# Side-chain replacements in a nanobody against a winged helix protein

The target is a winged helix DNA-binding domain-containing protein from the Terrabacteria group.

Target sequence: MTDHGSDSALFTWKDFSRFVQVAPVARGWLVLWGHYREMGRVRELRGNRTYADLTGVRRRVADSVFELTRDQALVTEALVRFDHTPFPTLSRDPQPTSL

Starting nanobody, numbered sequentially along the chain: QVQLQESGGGLVQAGGSLRLSCAASGSISSSRIFGWYRQAPGKEREFVAGIIGSEYTDYADSVKGRFTISRDNAKNTVYLQMNSLKPEDTAVYYCAVARLTDRVFRYRRPKYIDYWGQGTQVTVSS

Computed backbone of the complex, before any changes:
């Protein structure tokens, strides 16, 4: 569960009006991506999706940065930052074979 | 401005079901979080359920497993399916819209809600 009055986005990538954000949820990770509007006061969501593990999150981050920018250098930069982000271990995540 | 109209409330016996609807209209369509909140007599308004975009749903612990939020983007309408209703679910239910911010889960707190509906009464008799 998430909320103690503060919001825990654990990874946020931004470029001009574009964003990709990763936040923990009960049994995985929520990835959100889109654009800022109204001088940064409002975020317009292009999409979101949840993932059980960080491998899927990483792929989604890469895909979202490319979809928003069409710039592979920005994808590379975003993944370097992603790879240096200290994501917590979600408590006793199911083994990769527990589907 | 955004206008929100709830419908579907009523009187139901414990164990029963109701489906609430919330039609949204107006110019602030850039908001992407819809939520349901409720206020019982003498209590503070509290979060019930929220939906971010079309995929991620969030529920208060007290309703998880019994209530389901969904949306129809073509109709700009949000729904709350309420099953296994209990007397403690009795309240005025409000539809609301919140801005998506860098603090993704801020919408769980009513003080951060931008637009409220008029409310629809749900009464669960024992």
């Amino acid at each position: 569960m998430t909320d103690h009055g503060s919001d825990s986005a654990l990874f946020t990538w931004k470029d001009f009006s574009r964003f990709v954000q990763v936040a923990p949820v009960a049994r995985g990770w929520l990835v959100l991506w889109g654009h800022y509007r109204e001088m940064g006061r409002v975020r317009e969501l292009r999409g979101n999706r949840t993932y059980a593990d960080l491998t899927g999150v990483r792929r989604r981050v890469a895909d979202s940065v490319f979809e928003l920018t069409r710039d592979q250098a920005l994808v590379t930069e975003a993944l370097v930052r992603f790879d240096h982000t200290p994501f917590p271990t979600l408590s006793r995540d199911p083994q990769p074979t527990s589907l | 401005q955004v206008q929100l109209q709830e419908s579907g409330g009523g009187l139901v016996q414990a164990g029963g079901s109701l489906r609430l609807s919330c039609a949204a209209s107006g110019s602030i369509s850039s908001s992407r979080i819809f939520g349901w909140y409720r206020q019982a007599p003498g209590k503070e308004r509290e979060f019930v359920a929220g939906i971010i975009g079309s995929e991620y749903t969030d529920y208060a612990d007290s309703v998880k497993g019994r209530f389901t939020i969904s949306r129809d983007n073509a109709k700009n309408t949000v729904y709350l399916q309420m099953n296994s209703l209990k007397p403690e679910d009795t309240a005025v239910y409000y539809c609301a819209v919140a801005r998506l911010t860098d603090r993704v889960f801020r919408y769980r707190r009513p003080k951060y809600i931008d637009y409220w509906g008029q409310g629809t009464q749900v009464t669960v008799s024992s």

All structures and outcomes here are computed predictions, not measurements.

## Trial 1: E55D

E55D is predicted to be equivalent to the starting design. In the binder's CDR2, Glu55 only grazes target Asn48 and Arg49. The shorter aspartate keeps the negative charge and still brushes Asn48, so little changes locally. Binder Leu100 loses contact with target Leu32 at no evident cost. The starting design remains the running best.

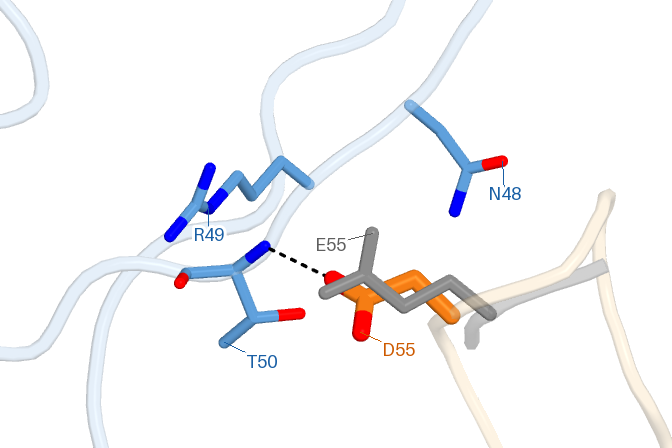
E55D, with the old side chain gray, the new one orange, and target Asn48, Arg49 and Thr50 blue. These views use one predicted model apiece and draw its polar contacts as dashes; the description keeps to bonds found in a majority of the models.

## Trial 2: Y56R

With Y56R, the binder is predicted to hold the target less tightly. Tyr56 in CDR2 rests against target Val25 and Leu30, whereas the arginine variant cannot be placed reliably. A flexible, charged side chain is probably a poor substitute for a ring on this nonpolar surface. Tyr56 stays.

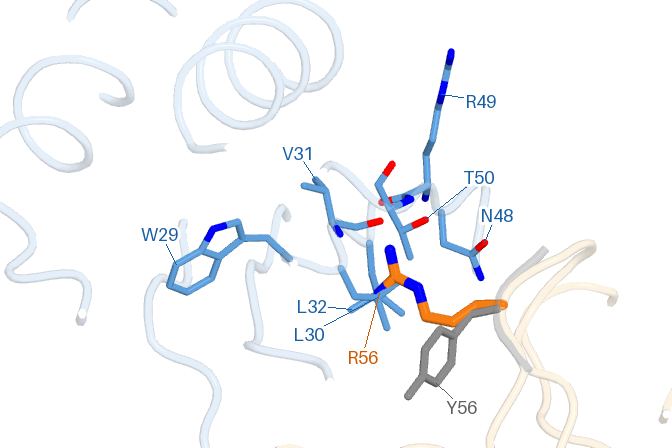
Y56R laid onto the earlier design's pose, near target Leu30, Leu32 and Asn48.

## Trial 3: V104I

The V104I change helps predicted binding. Val104 in CDR3 lies against target Leu32. Isoleucine keeps that contact, reaches target Ala9 and forms a backbone-to-backbone hydrogen bond with target Asp7. Binder Tyr56 also gains a backbone hydrogen bond to target Asn48. The extra carbon may fill space and settle the loop against the target. V104I is carried forward.

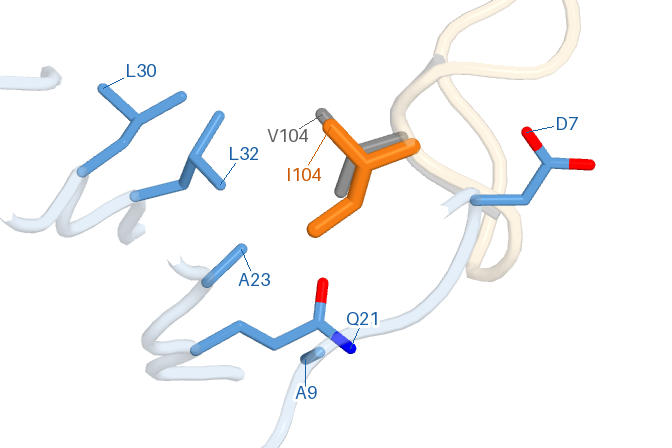
V104I among target Asp7, Ala9 and Leu32.

## Trial 4: L100S

L100S is evaluated for its effect on binding, and the prediction is neutral. In the running best, Leu100 of CDR3 sits against target Arg43 and Leu45. Serine touches both and adds a hydrogen bond to Arg43. Elsewhere, binder Asp102 gains a hydrogen bond to target Tyr36, and binder Phe105 meets target His4. These gains may offset the smaller nonpolar surface. Leu100 is retained.

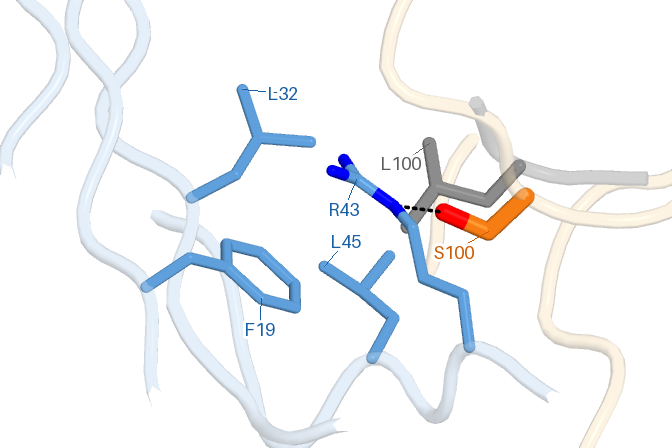
L100S beside target Leu32, Arg43 and Leu45.

## Trial 5: R103D

Against the running best, R103D gives equivalent predicted binding. Arg103 in CDR3 leans on target Asp7 and hydrogen-bonds to target Ser8, while aspartate only skims Ser8. Target Asp7 also loses its backbone bond with binder Ile104 and its salt bridge with binder Arg109, although Ile104 gains contact with target Gln21. The contacts do not explain why these losses cost so little. Arg103 stays.

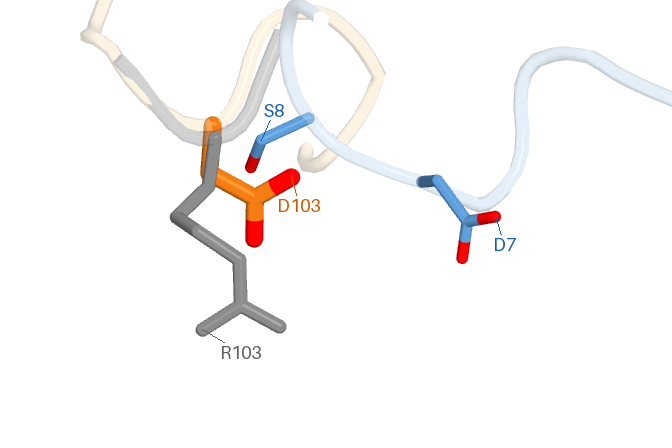
R103D next to target Asp7 and Ser8.

## Trial 6: Y56H

With Y56H, the binder is expected to bind far less tightly. Binder Tyr56 covers target Val25 and Leu30 and makes a backbone hydrogen bond to target Asn48. The histidine variant has no dependable bound arrangement. Its smaller, more polar ring probably covers this patch poorly, so aromatic character alone seems insufficient. The replacement is dropped.

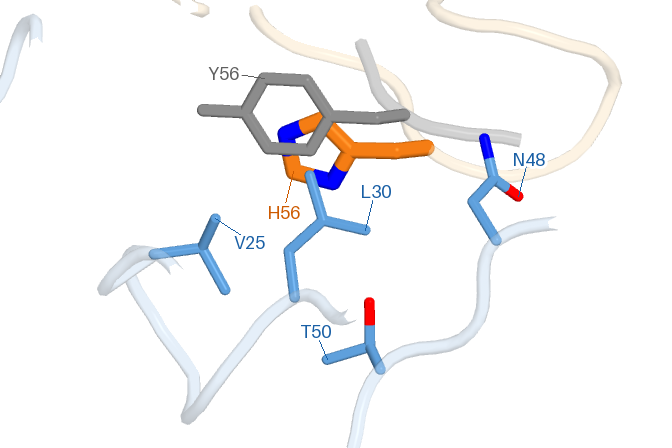
Y56H with target Val25, Leu30 and Asn48.

## Trial 7: R108Q

The R108Q change hurts modelled binding. Neither residue at this CDR3 position contacts the target consistently. However, neighboring Arg109 loses its salt bridge with target Asp7, while binder Asp102 gains a hydrogen bond to target Tyr36. The cost may be indirect, arising from the loop's shape or reduced positive charge. Arg108 is kept.

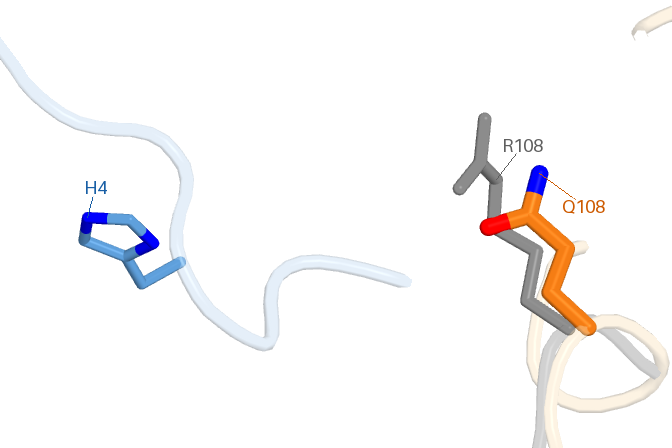
R108Q shown with target His4.

## Trial 8: F105Y

For F105Y, the predicted effect on binding is strongly unfavorable. Phe105 in CDR3 nestles against target Asp7, Ala23, Val25 and Leu30, but the placement of the tyrosine variant is uncertain. Tyrosine adds only a hydroxyl, which may be costly to accommodate in such a largely nonpolar site. Phe105 remains.

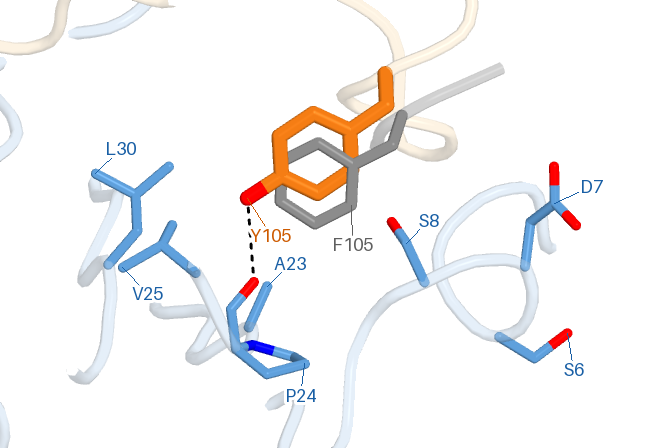
F105Y among target Asp7, Ala23, Val25 and Leu30.

## Trial 9: Y56R

Compared with the running best, which now carries V104I, Y56R is predicted to bind much more weakly. Binder Tyr56 contacts target Val25, Leu30 and Asn48, and arginine again yields no reliable complex. The results at this position together suggest a need for a broad, mostly nonpolar ring. Tyr56 stays.

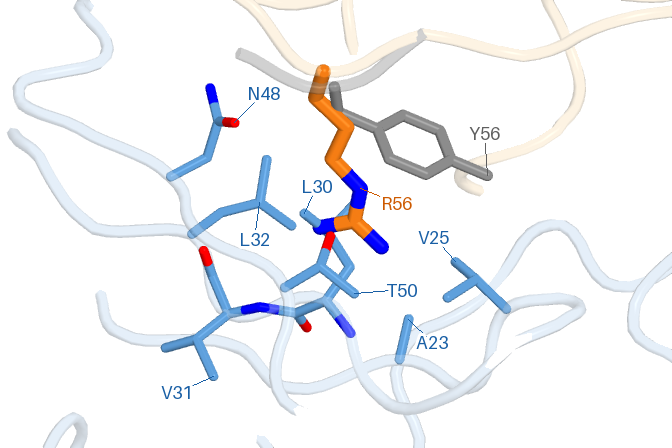
Y56R laid onto the earlier design's pose, near target Val25, Leu30 and Asn48.

## Trial 10: R32N

With R32N, the binder is predicted to bind more tightly. In the starting design, Arg32 of CDR1 forms a salt bridge with target Glu44 and touches target Leu45, but in the running best it has no lasting target contact. Asparagine has none either, so the contacts leave the gain unexplained. The running best becomes V104I+R32N.

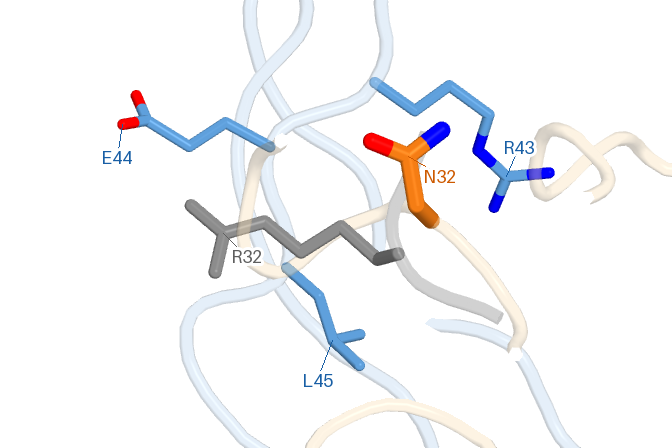
R32N near target Arg43, Glu44 and Leu45.

## Trial 11: L100E

The L100E change greatly hurts predicted binding. Binder Leu100 now lies against target Leu32, Arg43 and Leu45, and the glutamate variant cannot be positioned with confidence. Because serine is tolerated in an earlier design, losing leucine is unlikely to be the whole cause. A charge beside the target's leucines is the likelier problem, even with Arg43 nearby. Leu100 is kept.

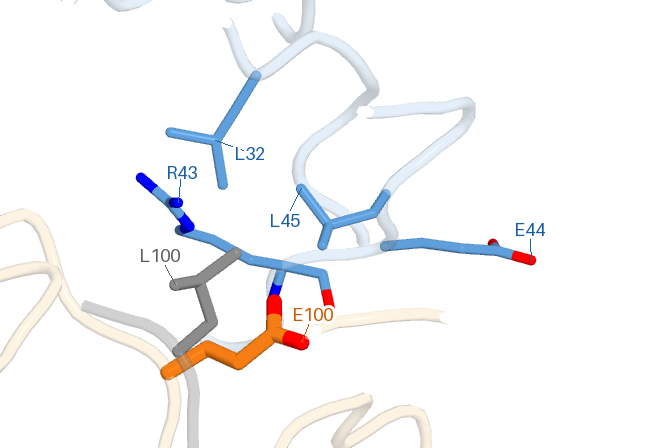
L100E beside target Leu32, Arg43, Glu44 and Leu45.

## Trial 12: F105Y

F105Y is evaluated on V104I+R32N, and the prediction is strongly unfavorable. Binder Tyr105 keeps phenylalanine's contact with target Asp7 and hydrogen-bonds to the backbone of target Pro24, but gives up the packing against target Ala23, Val25 and Leu30. Binder Tyr56 also loses its backbone bond to target Asn48. The new hydrogen bond apparently cannot repay the lost nonpolar contact. Phe105 stays.

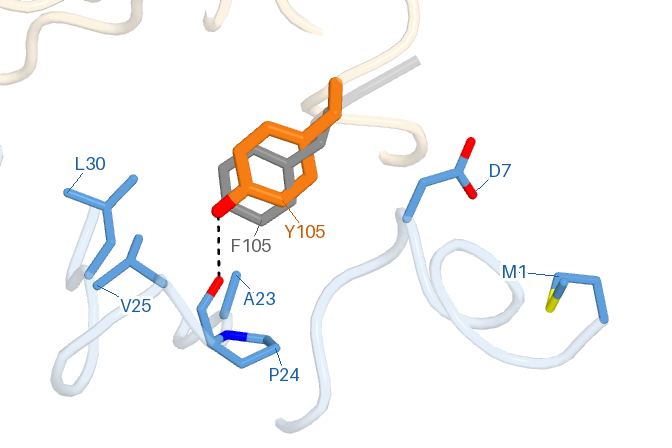
F105Y with target Asp7, Ala23, Pro24, Val25 and Leu30.

## Trial 13: I113V

Relative to the running best, I113V gives stronger predicted binding. Neither isoleucine nor the smaller valine at this CDR3 position makes a persistent target contact. An effect on the loop's shape is possible, but the contacts offer no explanation. The running best becomes V104I+R32N+I113V.

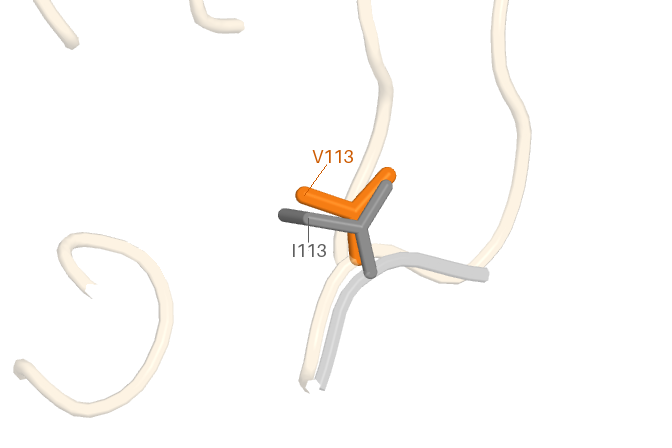
I113V, with no target residue close enough to be drawn.

## Trial 14: I52V

With I52V, the binder is expected to bind less tightly. Both residues at this CDR2 position make a backbone hydrogen bond to target Asn48, but with valine, binder Glu55 no longer rests against Asn48. The larger isoleucine may help support the loop at this part of the target. Ile52 is retained.

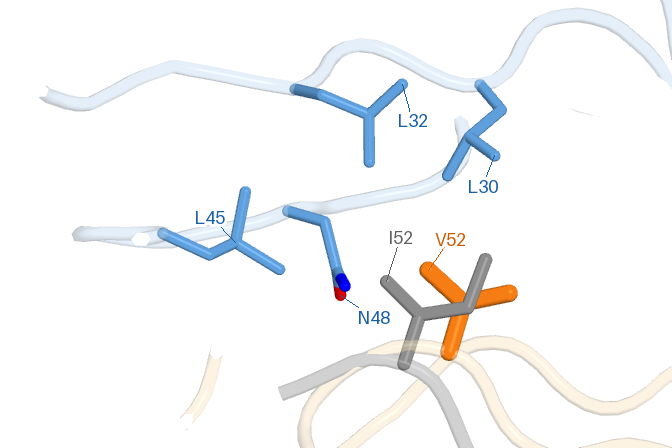
I52V near target Leu30, Leu32, Leu45 and Asn48.

## Trial 15: R103N

The R103N change hurts computed binding. Binder Arg103 now forms a salt bridge with target Asp7, whereas asparagine only brushes target Asp7 and Ser8. Binder Glu55, Ile104 and Phe105 lose packing against target Asn48, Ala9 and Asp7, respectively, although binder Asp102 gains a salt bridge with target Lys14.

R103D is neutral in an earlier design where Arg103 lacks its salt bridge, so the value of arginine may depend on the surrounding design. Arg103 stays.

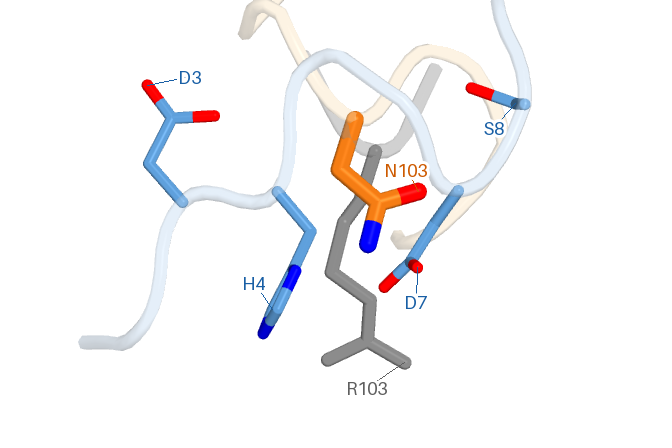
R103N near target Asp3, His4, Asp7 and Ser8.

## Trial 16: I104R

For I104R, the computed effect on binding is strongly unfavorable. Binder Ile104 fits against target Ala9 and Leu32 and pairs its backbone with target Asp7. No trustworthy placement emerges for the arginine variant. A site that accepts valine and favors isoleucine probably suits a long, charged side chain poorly. Ile104 remains.

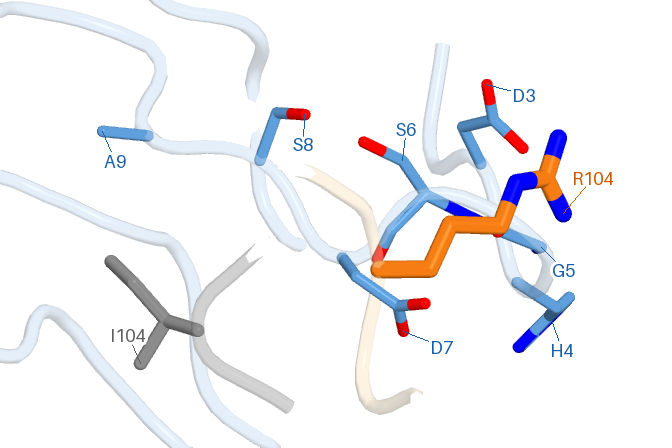
I104R laid onto the earlier design's pose, near target Asp7, Ser8 and Ala9.

## Trial 17: D102S

Against the running best, D102S gives much weaker predicted binding. Asp102 in CDR3 hydrogen-bonds to target Gln21 and forms a salt bridge with target Arg43. Serine makes only glancing contact with these and with target Asp7, Ser8 and Ala9, and binder Arg109 loses its salt bridge with Asp7. Serine probably lacks the reach and charge to anchor the loop. Asp102 is kept.

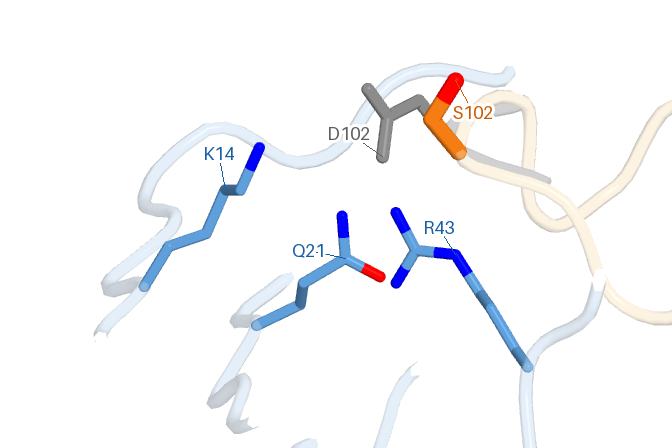
D102S with target Lys14, Gln21 and Arg43.

## The final design: V104I+R32N+I113V

The best design overall is predicted to bind far better than the starting nanobody, with moderate confidence in its modelled interface.

Final sequence: QVQLQESGGGLVQAGGSLRLSCAASGSISSSNIFGWYRQAPGKEREFVAGIIGSEYTDYADSVKGRFTISRDNAKNTVYLQMNSLKPEDTAVYYCAVARLTDRIFRYRRPKYVDYWGQGTQVTVSS

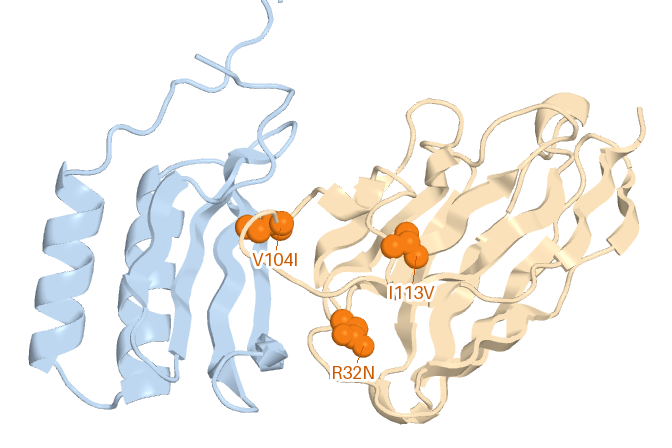
The final complex, with the target pale blue, the binder pale orange, and binder Asn32, Ile104 and Val113 as orange spheres.

## What the target wants from a binder

The predictions favor nonpolar cover over the target's strands. Binder Tyr56 and Phe105 supply rings against target Val25 and Leu30, while binder Ile104 spans target Leu32 and the loop residue Ala9. Binder Leu100 meets target Leu32, Arg43 and Leu45, although small, uncharged serine is also tolerated at that position.

Around this patch, the predictions favor complementary charges: binder Asp102 facing target Arg43 and Gln21, and binder Arg103 and Arg109 facing target Asp7. Hydrogen bonds involving backbone atoms link binder Ile52 and Tyr56 to target Asn48, and binder Ser29 and Ser31 to target Arg43. Binder Asn32, Arg108 and Val113 are preferred over the alternatives tried, despite lacking stable target contacts.

The predictions argue most strongly against arginine or histidine at binder position 56, glutamate at 100, serine at 102, arginine at 104 and an added hydroxyl at 105. They also disfavor shortening Ile52 to valine and replacing Arg103 with asparagine.